Student: The target is the DUF2553 domain-containing protein from Neobacillus, with this sequence: MDYSYEELVRDIKMGHEIEFSYKGKIYGTLNVKEGFGLGENNKEFVFYKNPQELLDNGTINGKKLKDIWDKVEIITIF
The starting binder is a nanobody, with this sequence: QVQLVESGGGLVQAGGSLRLSCAASGSISNANAMGWYRQAPGKQRELVAAITSDGSINYADSVKGRFTLSRDNAKNTVYLQMNSLKPEDTAVYYCNVRLLGIYWGQGTQVTVSS

Here is the predicted structure of the unmutated complex.
């Protein structure tokens, strides 16, 4: 995996939206008028007030992005 | 939660036209963005055309002047009018809506023969 967690942090704070796979499912981050979202594609996302709250508190299967990032595969950076 | 169903794909000769439809199961009037992406075999999925909530439309350079994106909020439907089709337009076309999540349809095949 050539896309680091540090690069994710930078890109989310810049306003980019990232689509990635983890354990056979596809997830994404959003930067929309409702806030900064995290969730599985085709499902409603959980929203946070700012990028740092998403990074600190956002979970997939109960795990934070930092803890799973070595196991993800990037699909799209918007 | 929104479900998206694409239709209107098929086989067409070069120079021909197709109109794709994307019907949403719920309201799309407040979507942050909506549009179409496509994926050809062995390639990454790429933007074709997208419309934002303010009505601005962004087209990929390869389709400008040939494709027209539109929406009908009363029908919760997004359309892609594809004219002057070329073999390189062959791909699976996916509808995408950004609302309180990222929603994709299952895709509709477009095949353009020479």
């Amino acid at each position: 995996m050539d896309y680091s967690y540090e690069e994710l942090v930078r890109d989310i704070k810049m306003g980019h939206e990232i689509e990635f796979s983890y354990k056979g499912k596809i997830y994404g981050t959003l930067n929309v008028k409702e806030g900064f979202g995290l969730g599985e594609n085709n499902k409603e996302f959980v929203f946070y007030k700012n990028p740092q709250e998403l990074l600190d508190n956002g979970t997939i299967n109960g795990k934070k992005l930092k803890d799973i990032w070595d196991k993800v595969e990037i699909i799209t950076i918007f | 939660q929104v479900q998206l169903v694409e239709s209107g794909g098929g086989l067409v000769q070069a120079g021909g036209s197709l109109r794709l439809s994307c019907a949403a199961s719920g309201s799309i009037s407040n979507a942050n963005a909506m549009g179409w992406y496509r994926q050809a075999p062995g390639k990454q999925r790429e933007l074709v055309a997208a419309i934002t909530s303010d009505g601005s439309i962004n087209y990929a350079d390869s389709v400008k002047g040939r494709f027209t994106l539109s929406r009908d909020n009363a029908k919760n439907t997004v359309y892609l009018q594809m004219n002057s089709l070329k073999p390189e337009d062959t791909a699976v076309y996916y509808c995408n809506v950004r609302l309180l999540g990222i929603y994709w349809g299952q895709g509709t095949q477009v095949t353009v023969s020479s």
Both chains are numbered sequentially from their first residue. Nobody has made or tested any of these binders: the structures and the binding outcomes alike are computed predictions.

Student: Binder Y103, in CDR3, packs on target N42 and K43. What does the mutation Y103M do?

Tutor: This variant is predicted to bind worse, so the starting design remains the current lead. M103 still packs on target N42 but no longer on K43. A likely reason is the loss of the broad aromatic ring, which a thinner, flexible side chain doesn't replace.

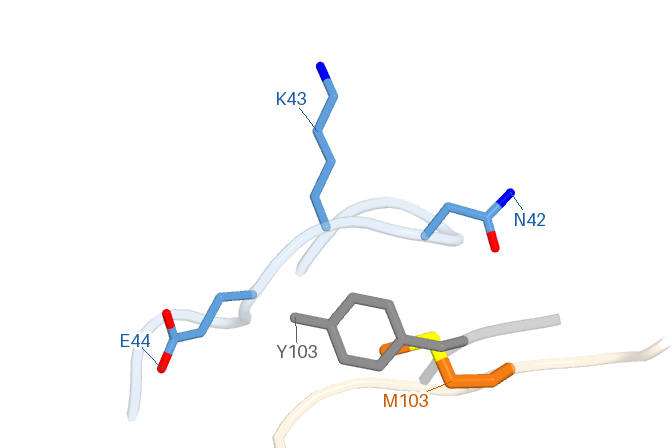
Close-up of Y103M beside target N42, K43 and E44, with the old side chain in gray, the new one in orange and the target's residues in blue. Throughout, dashed lines are the polar contacts of just the one model drawn; some don't hold up in repeat predictions, and the text doesn't count them.

Student: Now N30D + I102Y. In CDR1, the backbone of N30 hydrogen-bonds to target K33. In CDR3, I102 packs on target G28, L30, N41 and F45, and its backbone pairs with that of N42.

Tutor: Predicted binding is greatly reduced, and the current lead stays. The model no longer settles on a reliable way of docking, so there are no new contacts to read. Tyrosine's extra bulk and polar hydroxyl may suit the greasy surroundings of position 102 poorly, but the two mutations came together and neither can be blamed alone.

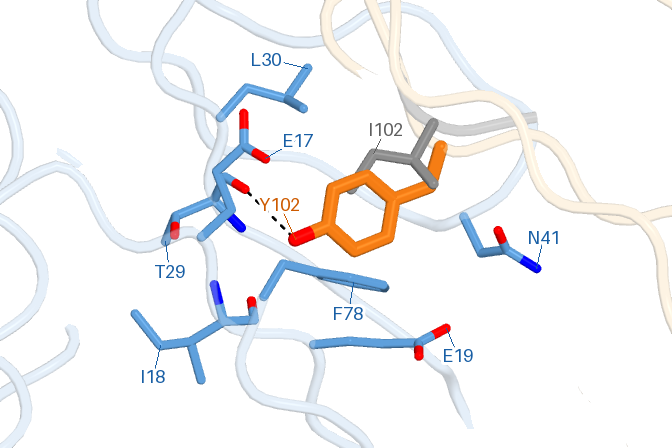
Close-up of I102Y, with target E17, I18, E19, T29, L30, N41 and F78 drawn.

Student: What about I102V alone, a smaller change at the same CDR3 position?

Tutor: It comes out behind in the prediction, and isn't carried forward. V102 keeps the backbone pairing with target N42 and still packs on L30, N41 and F45, but its contact with G28 is gone. Valine is one carbon shorter than isoleucine, so it probably fills this greasy patch less well.

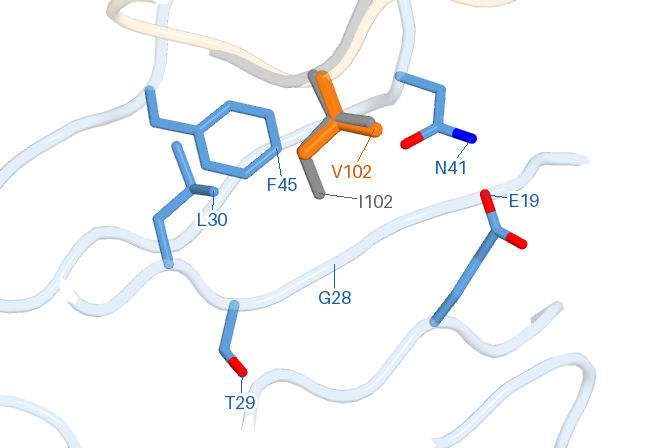
Close-up of I102V, with target E19, G28, T29, L30, N41 and F45 drawn.

Student: Back to Y103, which packs on target N42 and K43. Does Y103D, which puts an acid near that lysine, change the picture?

Tutor: It is expected to be a much weaker binder, and the current lead is unchanged. The prediction offers no dependable docked position. Aspartate gives up the ring's packing surface, which may be part of the cause. The contacts don't explain why the drop is so large, or why K43 doesn't compensate.

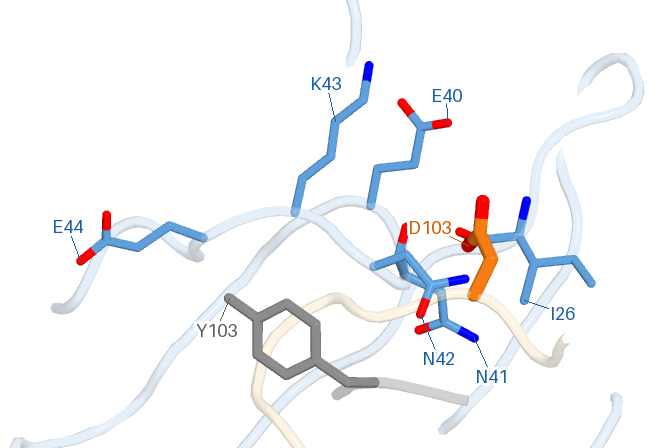
Close-up of Y103D laid onto the earlier design's pose, with target I26, E40, N41, N42, K43 and E44 drawn.

Student: Next is R98H + L100R, both in CDR3. R98 forms a salt bridge with target E17 and packs on L30 and F78. L100 packs on target E34, E44 and F47, and its backbone pairs with that of F45.

Tutor: This variant is predicted to bind better and becomes the current lead. H98 keeps the packing and holds E17 through a hydrogen bond. R100 keeps L100's contacts and adds a salt bridge with target E44, while binder R45 gains a hydrogen bond to target T76. A positive charge between two acids, E34 and E44, is a plausible source of the gain, though the pair of mutations isn't separated.

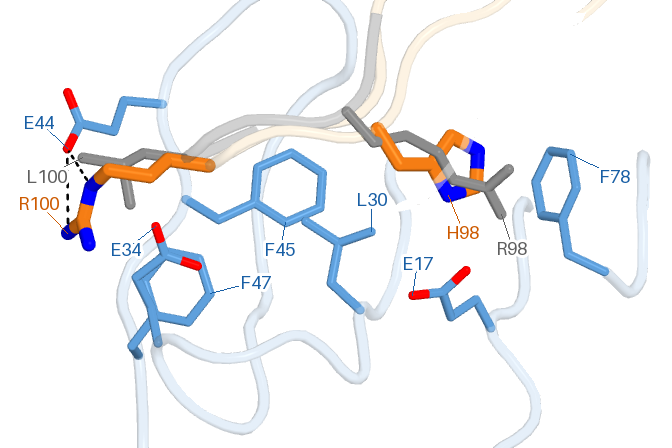
Close-up of R98H and L100R, with target E17, L30, E34, E44, F45, F47 and F78 drawn.

Student: Then R100I + G101A. The new R100 has its salt bridge with target E44, and its neighbor G101 only grazes L30, K43 and F45.

Tutor: Predicted binding falls sharply, and the current lead stands. The modelled complex loses its definite arrangement. Isoleucine can't pair with the acids, and even alanine adds bulk where glycine had none. Either could contribute, and this variant can't say which.

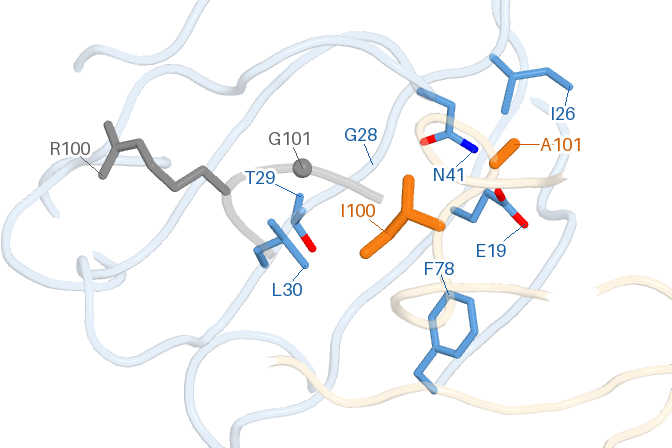
Close-up of R100I and G101A laid onto the earlier design's pose, with target E19, I26, G28, T29, L30, N41 and F78 drawn.

Student: How about N32L + R100S? In the current lead, N32 in CDR1 packs on target V32, and R100 is as before.

Tutor: The variant is predicted to bind worse, and the lead is kept. L32 still packs on target V32. S100 keeps the backbone pairing with F45 and hydrogen-bonds to E44, but the salt bridge and the packing on E34, E44 and F47 disappear. New contacts from binder Q1 to N42 and E44, and from I102 to G28, don't make up for it. The shorter, uncharged serine is a likely contributor, not a proven one.

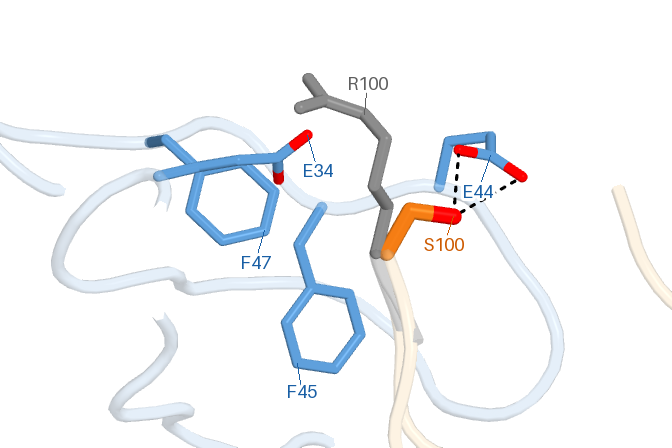
Close-up of R100S, with target E34, E44, F45 and F47 drawn.

Student: And R100D + Y103R, which reverses the charge at 100 and replaces the ring on target N42 and K43?

Tutor: It comes out behind in the prediction, so nothing is carried forward. D100 sits close to target E34, and two negative charges should repel. R103 packs on N42 and hydrogen-bonds to its backbone, but no longer packs on K43. Elsewhere, binder N32 turns to target E17 and N31, while Y37 loses F78 and R45 loses its salt bridge with E19. The shares of the two mutations stay unknown.

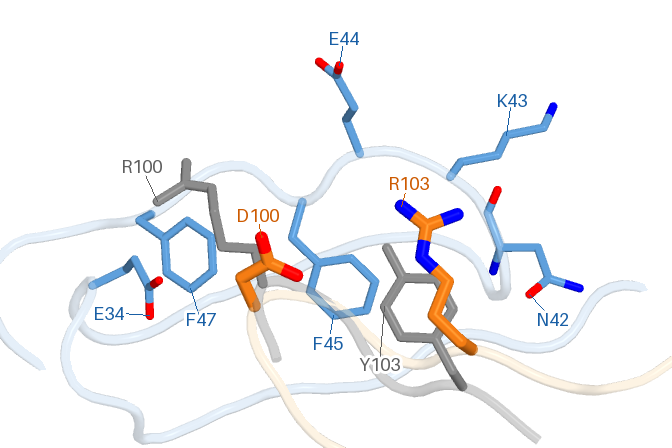
Close-up of R100D and Y103R, with target E34, N42, K43, E44, F45 and F47 drawn.

Student: Consider G101D + I102F. G101 grazes target L30, K43 and F45; I102 now packs on L30, N41 and F45 and keeps its backbone pairing with N42.

Tutor: This is expected to be a far weaker binder, and the current lead remains. No trustworthy docking emerges from the model. Both side chains are larger than those they replace, so crowding is a reasonable suspicion, but it can't be assigned to one position.

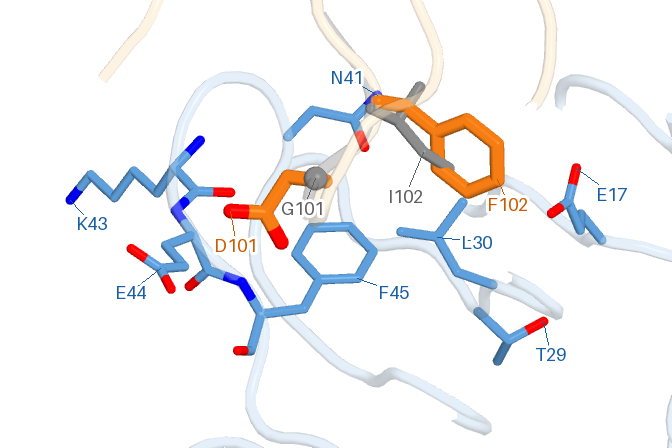
Close-up of G101D and I102F laid onto the earlier design's pose, with target E17, T29, L30, N41, K43, E44 and F45 drawn.

Student: What happens with N30R + Y103L? N30 now only brushes target K33, and Y103 packs on N42 and K43.

Tutor: Predicted binding is much reduced, and the lead doesn't change. R30 finds no lasting partner on the target, and L103 merely skims N42. Binder N32 and A33 gain contacts, but Y37 loses F78 and R45 loses both E19 and T76. Leucine lacks the aromatic surface of tyrosine, and R30 adds a positive charge near K33; either may matter.

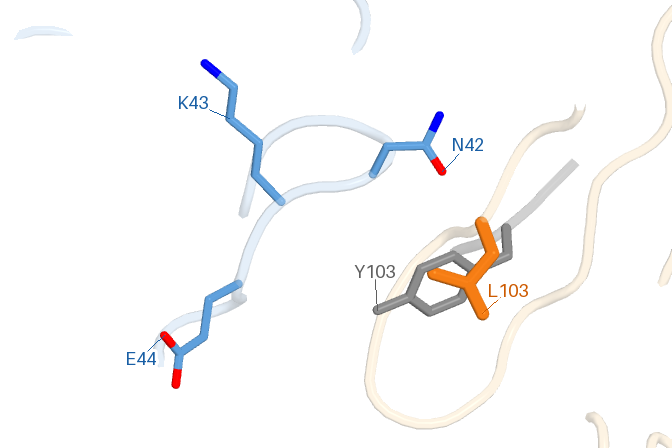
Close-up of Y103L, with target N42, K43 and E44 drawn.

Student: N32W by itself: does a large aromatic help where N32 packs on target V32?

Tutor: The prediction says no: it is expected to be a weaker binder, and the current lead stays. Yet W32 packs on V32 and K33 and hydrogen-bonds to E34, more than asparagine manages. The contacts don't explain this result.

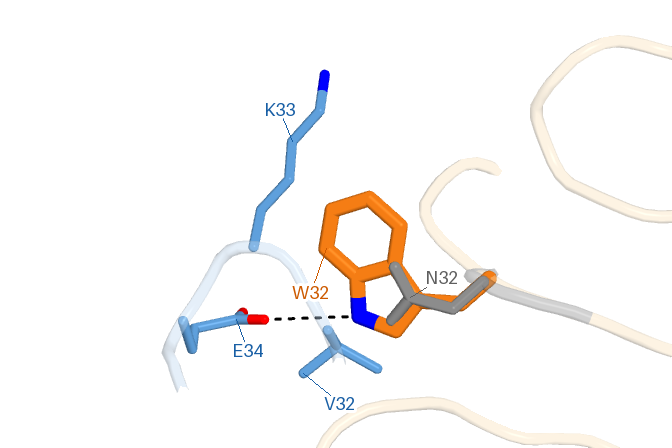
Close-up of N32W, with target V32, K33 and E34 drawn.

Student: And N32R, a long, charged side chain at the same spot?

Tutor: Predicted binding is improved, and N32R joins the current lead. R32 packs on target E17 and V32, forms a salt bridge with E17 and hydrogen-bonds to the backbone of N31. R100 also gains a salt bridge with E34. The likely reason is charge: arginine can pair with E17, which tryptophan and leucine cannot.

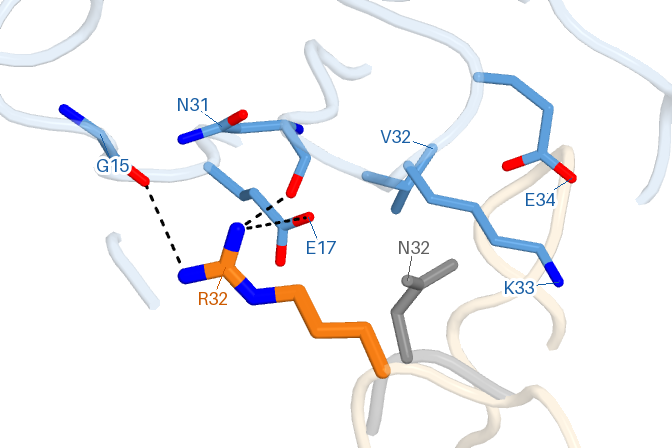
Close-up of N32R, with target G15, E17, N31, V32, K33 and E34 drawn.

Student: N30 still only brushes target K33. What does N30G do?

Tutor: Predicted binding is essentially unchanged, and the current lead is kept. G30 has no steady contact with the target. Since N30 was contributing so little, losing its side chain probably costs little.

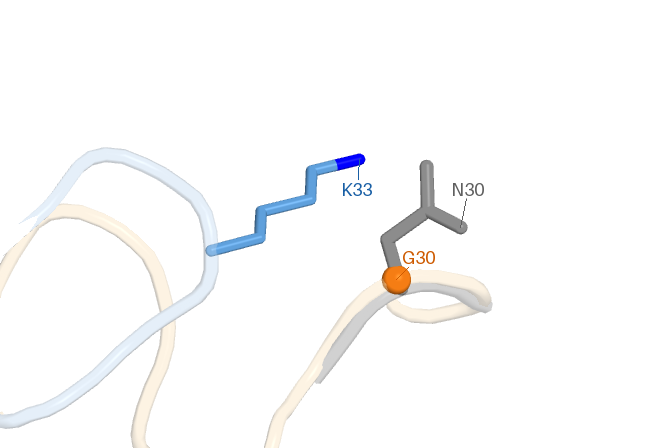
Close-up of N30G, with target K33 drawn.

Student: L99, in CDR3, lightly touches target L30 and V32. How does L99K fare?

Tutor: It is predicted to bind about as well as the current lead, which stays in place. K99 makes the same light touches and adds one to F47. A side chain this loosely engaged probably has little influence, whether greasy or charged.

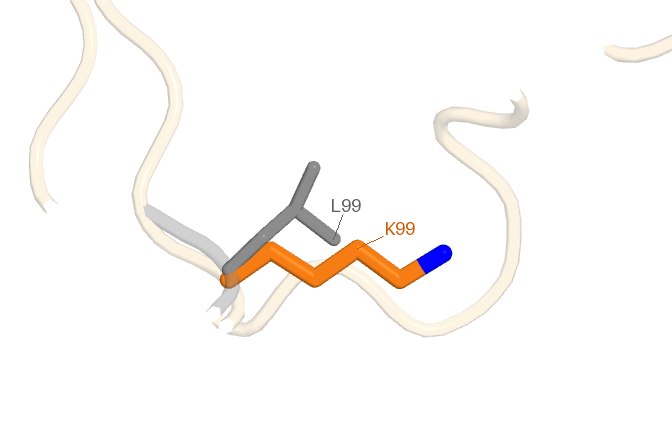
Close-up of L99K, with no target residue near enough to be drawn.

Student: G101Y tests position 101 alone. The glycine grazes target L30, K43 and F45.

Tutor: The variant falls far behind in the prediction, and the current lead holds. The model can't place the binder with any assurance. With no second mutation to share the blame, the result suggests that a large side chain doesn't fit here.

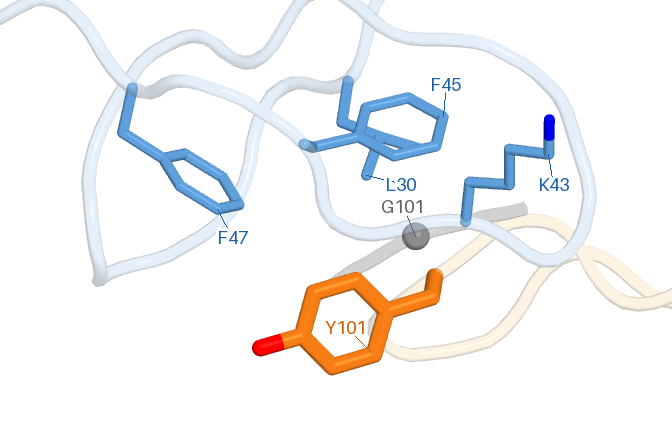
Close-up of G101Y, with target L30, K43, F45 and F47 drawn.

Student: Would a small polar residue be different? Take N30I + G101S, with N30 still just brushing target K33.

Tutor: It is predicted to bind much worse, and isn't adopted. S101 packs on F45 and hydrogen-bonds to the backbone of N42 and K43, and binder W104 gains N41. But R100 loses its packing and salt bridge with E44, and R32 no longer packs on V32. I30 has no steady contact. Even serine's small bulk may disturb the neighboring arginine, though N30I clouds the case.

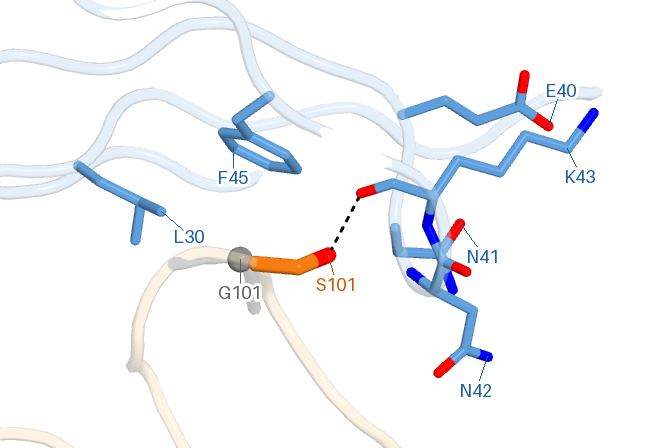
Close-up of G101S, with target L30, E40, N41, N42, K43 and F45 drawn.

Student: R32S + R100G removes both arginines. R32 pairs with target E17, and R100 with E34 and E44.

Tutor: Predicted binding drops heavily, and the lead keeps both. S32 packs only on V32, and G100 retains just the backbone pairing with F45. Binder Q1 gains a hydrogen bond to N42's backbone. Losing the charge pairs with three acids is the likely reason, without saying which arginine counts for more.

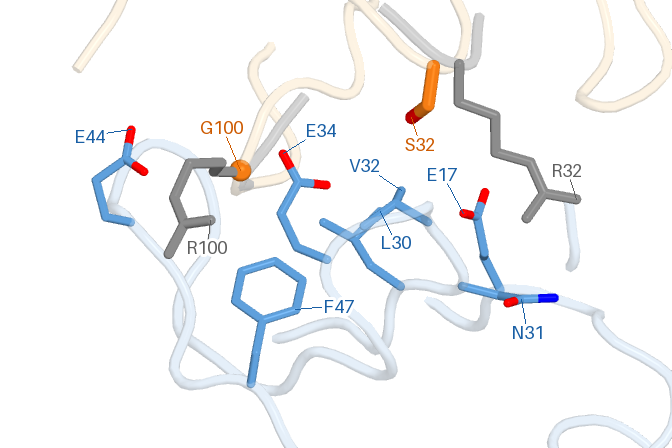
Close-up of R32S and R100G, with target E17, L30, N31, V32, E34, E44 and F47 drawn.

Student: I102L keeps the size but changes the shape. I102 currently packs on target L30 and F45, with its backbone paired to N42.

Tutor: This variant comes out ahead in the prediction and becomes the current lead. L102 keeps those contacts and also packs on E19, N41 and F78. Leucine's differently branched side chain probably reaches more of the greasy patch than isoleucine or the shorter valine.

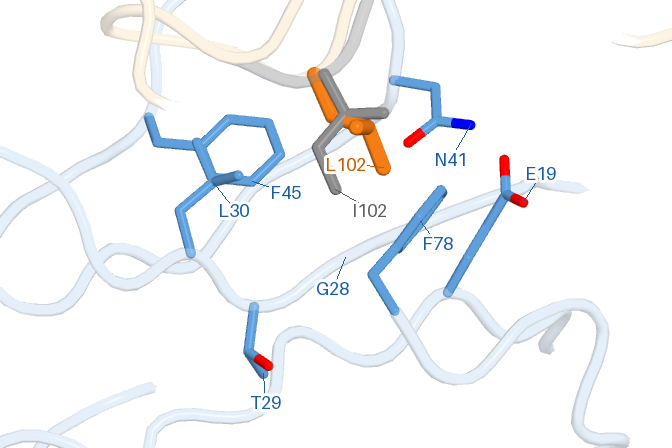
Close-up of I102L, with target E19, G28, T29, L30, N41, F45 and F78 drawn.

Student: Does leucine also work next door, as G101L, where glycine grazes target L30, K43 and F45?

Tutor: No: it is expected to be a far weaker binder, and the current lead is retained. Again the prediction yields no convincing docked arrangement. As with tyrosine, the side chain's bulk is the probable problem.

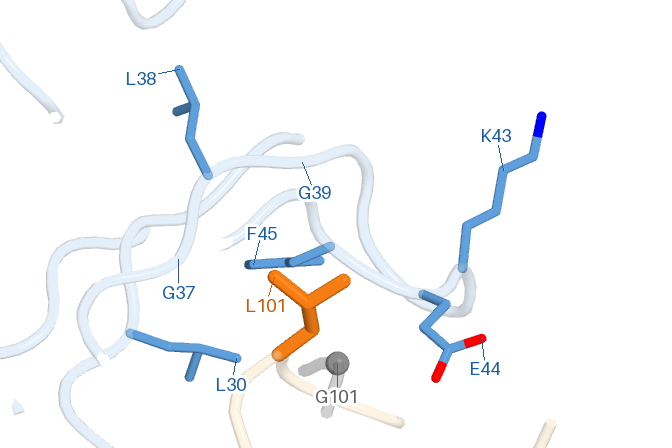
Close-up of G101L laid onto the earlier design's pose, with target L30, G37, L38, G39, K43, E44 and F45 drawn.

Student: So which design is best overall?

Tutor: The one carrying N32R + R98H + L100R + I102L, predicted to bind far better than the start. Its sequence is: QVQLVESGGGLVQAGGSLRLSCAASGSISNARAMGWYRQAPGKQRELVAAITSDGSINYADSVKGRFTLSRDNAKNTVYLQMNSLKPEDTAVYYCNVHLRGLYWGQGTQVTVSS

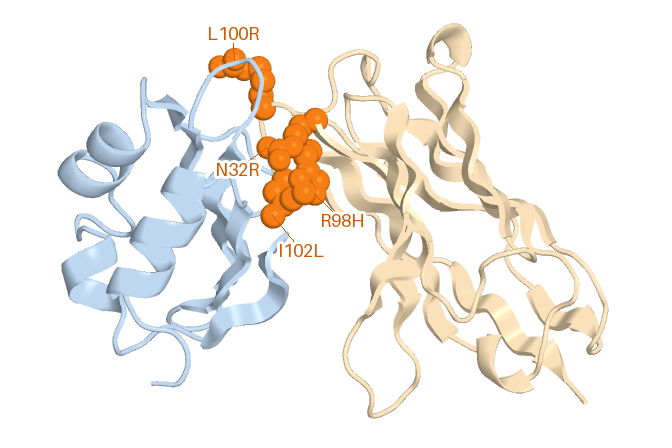
The whole final complex, with the target in pale blue, the binder in pale orange and the side chains that differ from the start as orange spheres.

Student: What does this target want from a binder?

Tutor: The predictions favor positive charge facing its acids. At 32, arginine pairs with target E17, and the other residues tried there do worse, though leucine and serine were tested only in pairs. At 100, arginine between E34 and E44 looks favorable, but every change there came with another mutation. R45 holds E19 and H98 holds E17; H98 arrived together with R100, so its own share is unknown.

Position 102 needs a greasy side chain of the right shape: leucine is favored over isoleucine, and isoleucine over valine. The larger aromatics did badly, but only in pairs. Position 103 favors tyrosine's ring over N42 and K43; methionine and aspartate each fail to replace it. Y37 and W104 also contact F78 in the final model, but neither was varied.

Keep glycine at 101: tyrosine and leucine are each strongly disfavored alone, and the smaller residues fared badly in company. Avoid an acid at 100, near E34. Positions 30 and 99 offer little leverage, since N30G and L99K change almost nothing. And don't simply count contacts: N32W gains some and is still predicted to bind worse.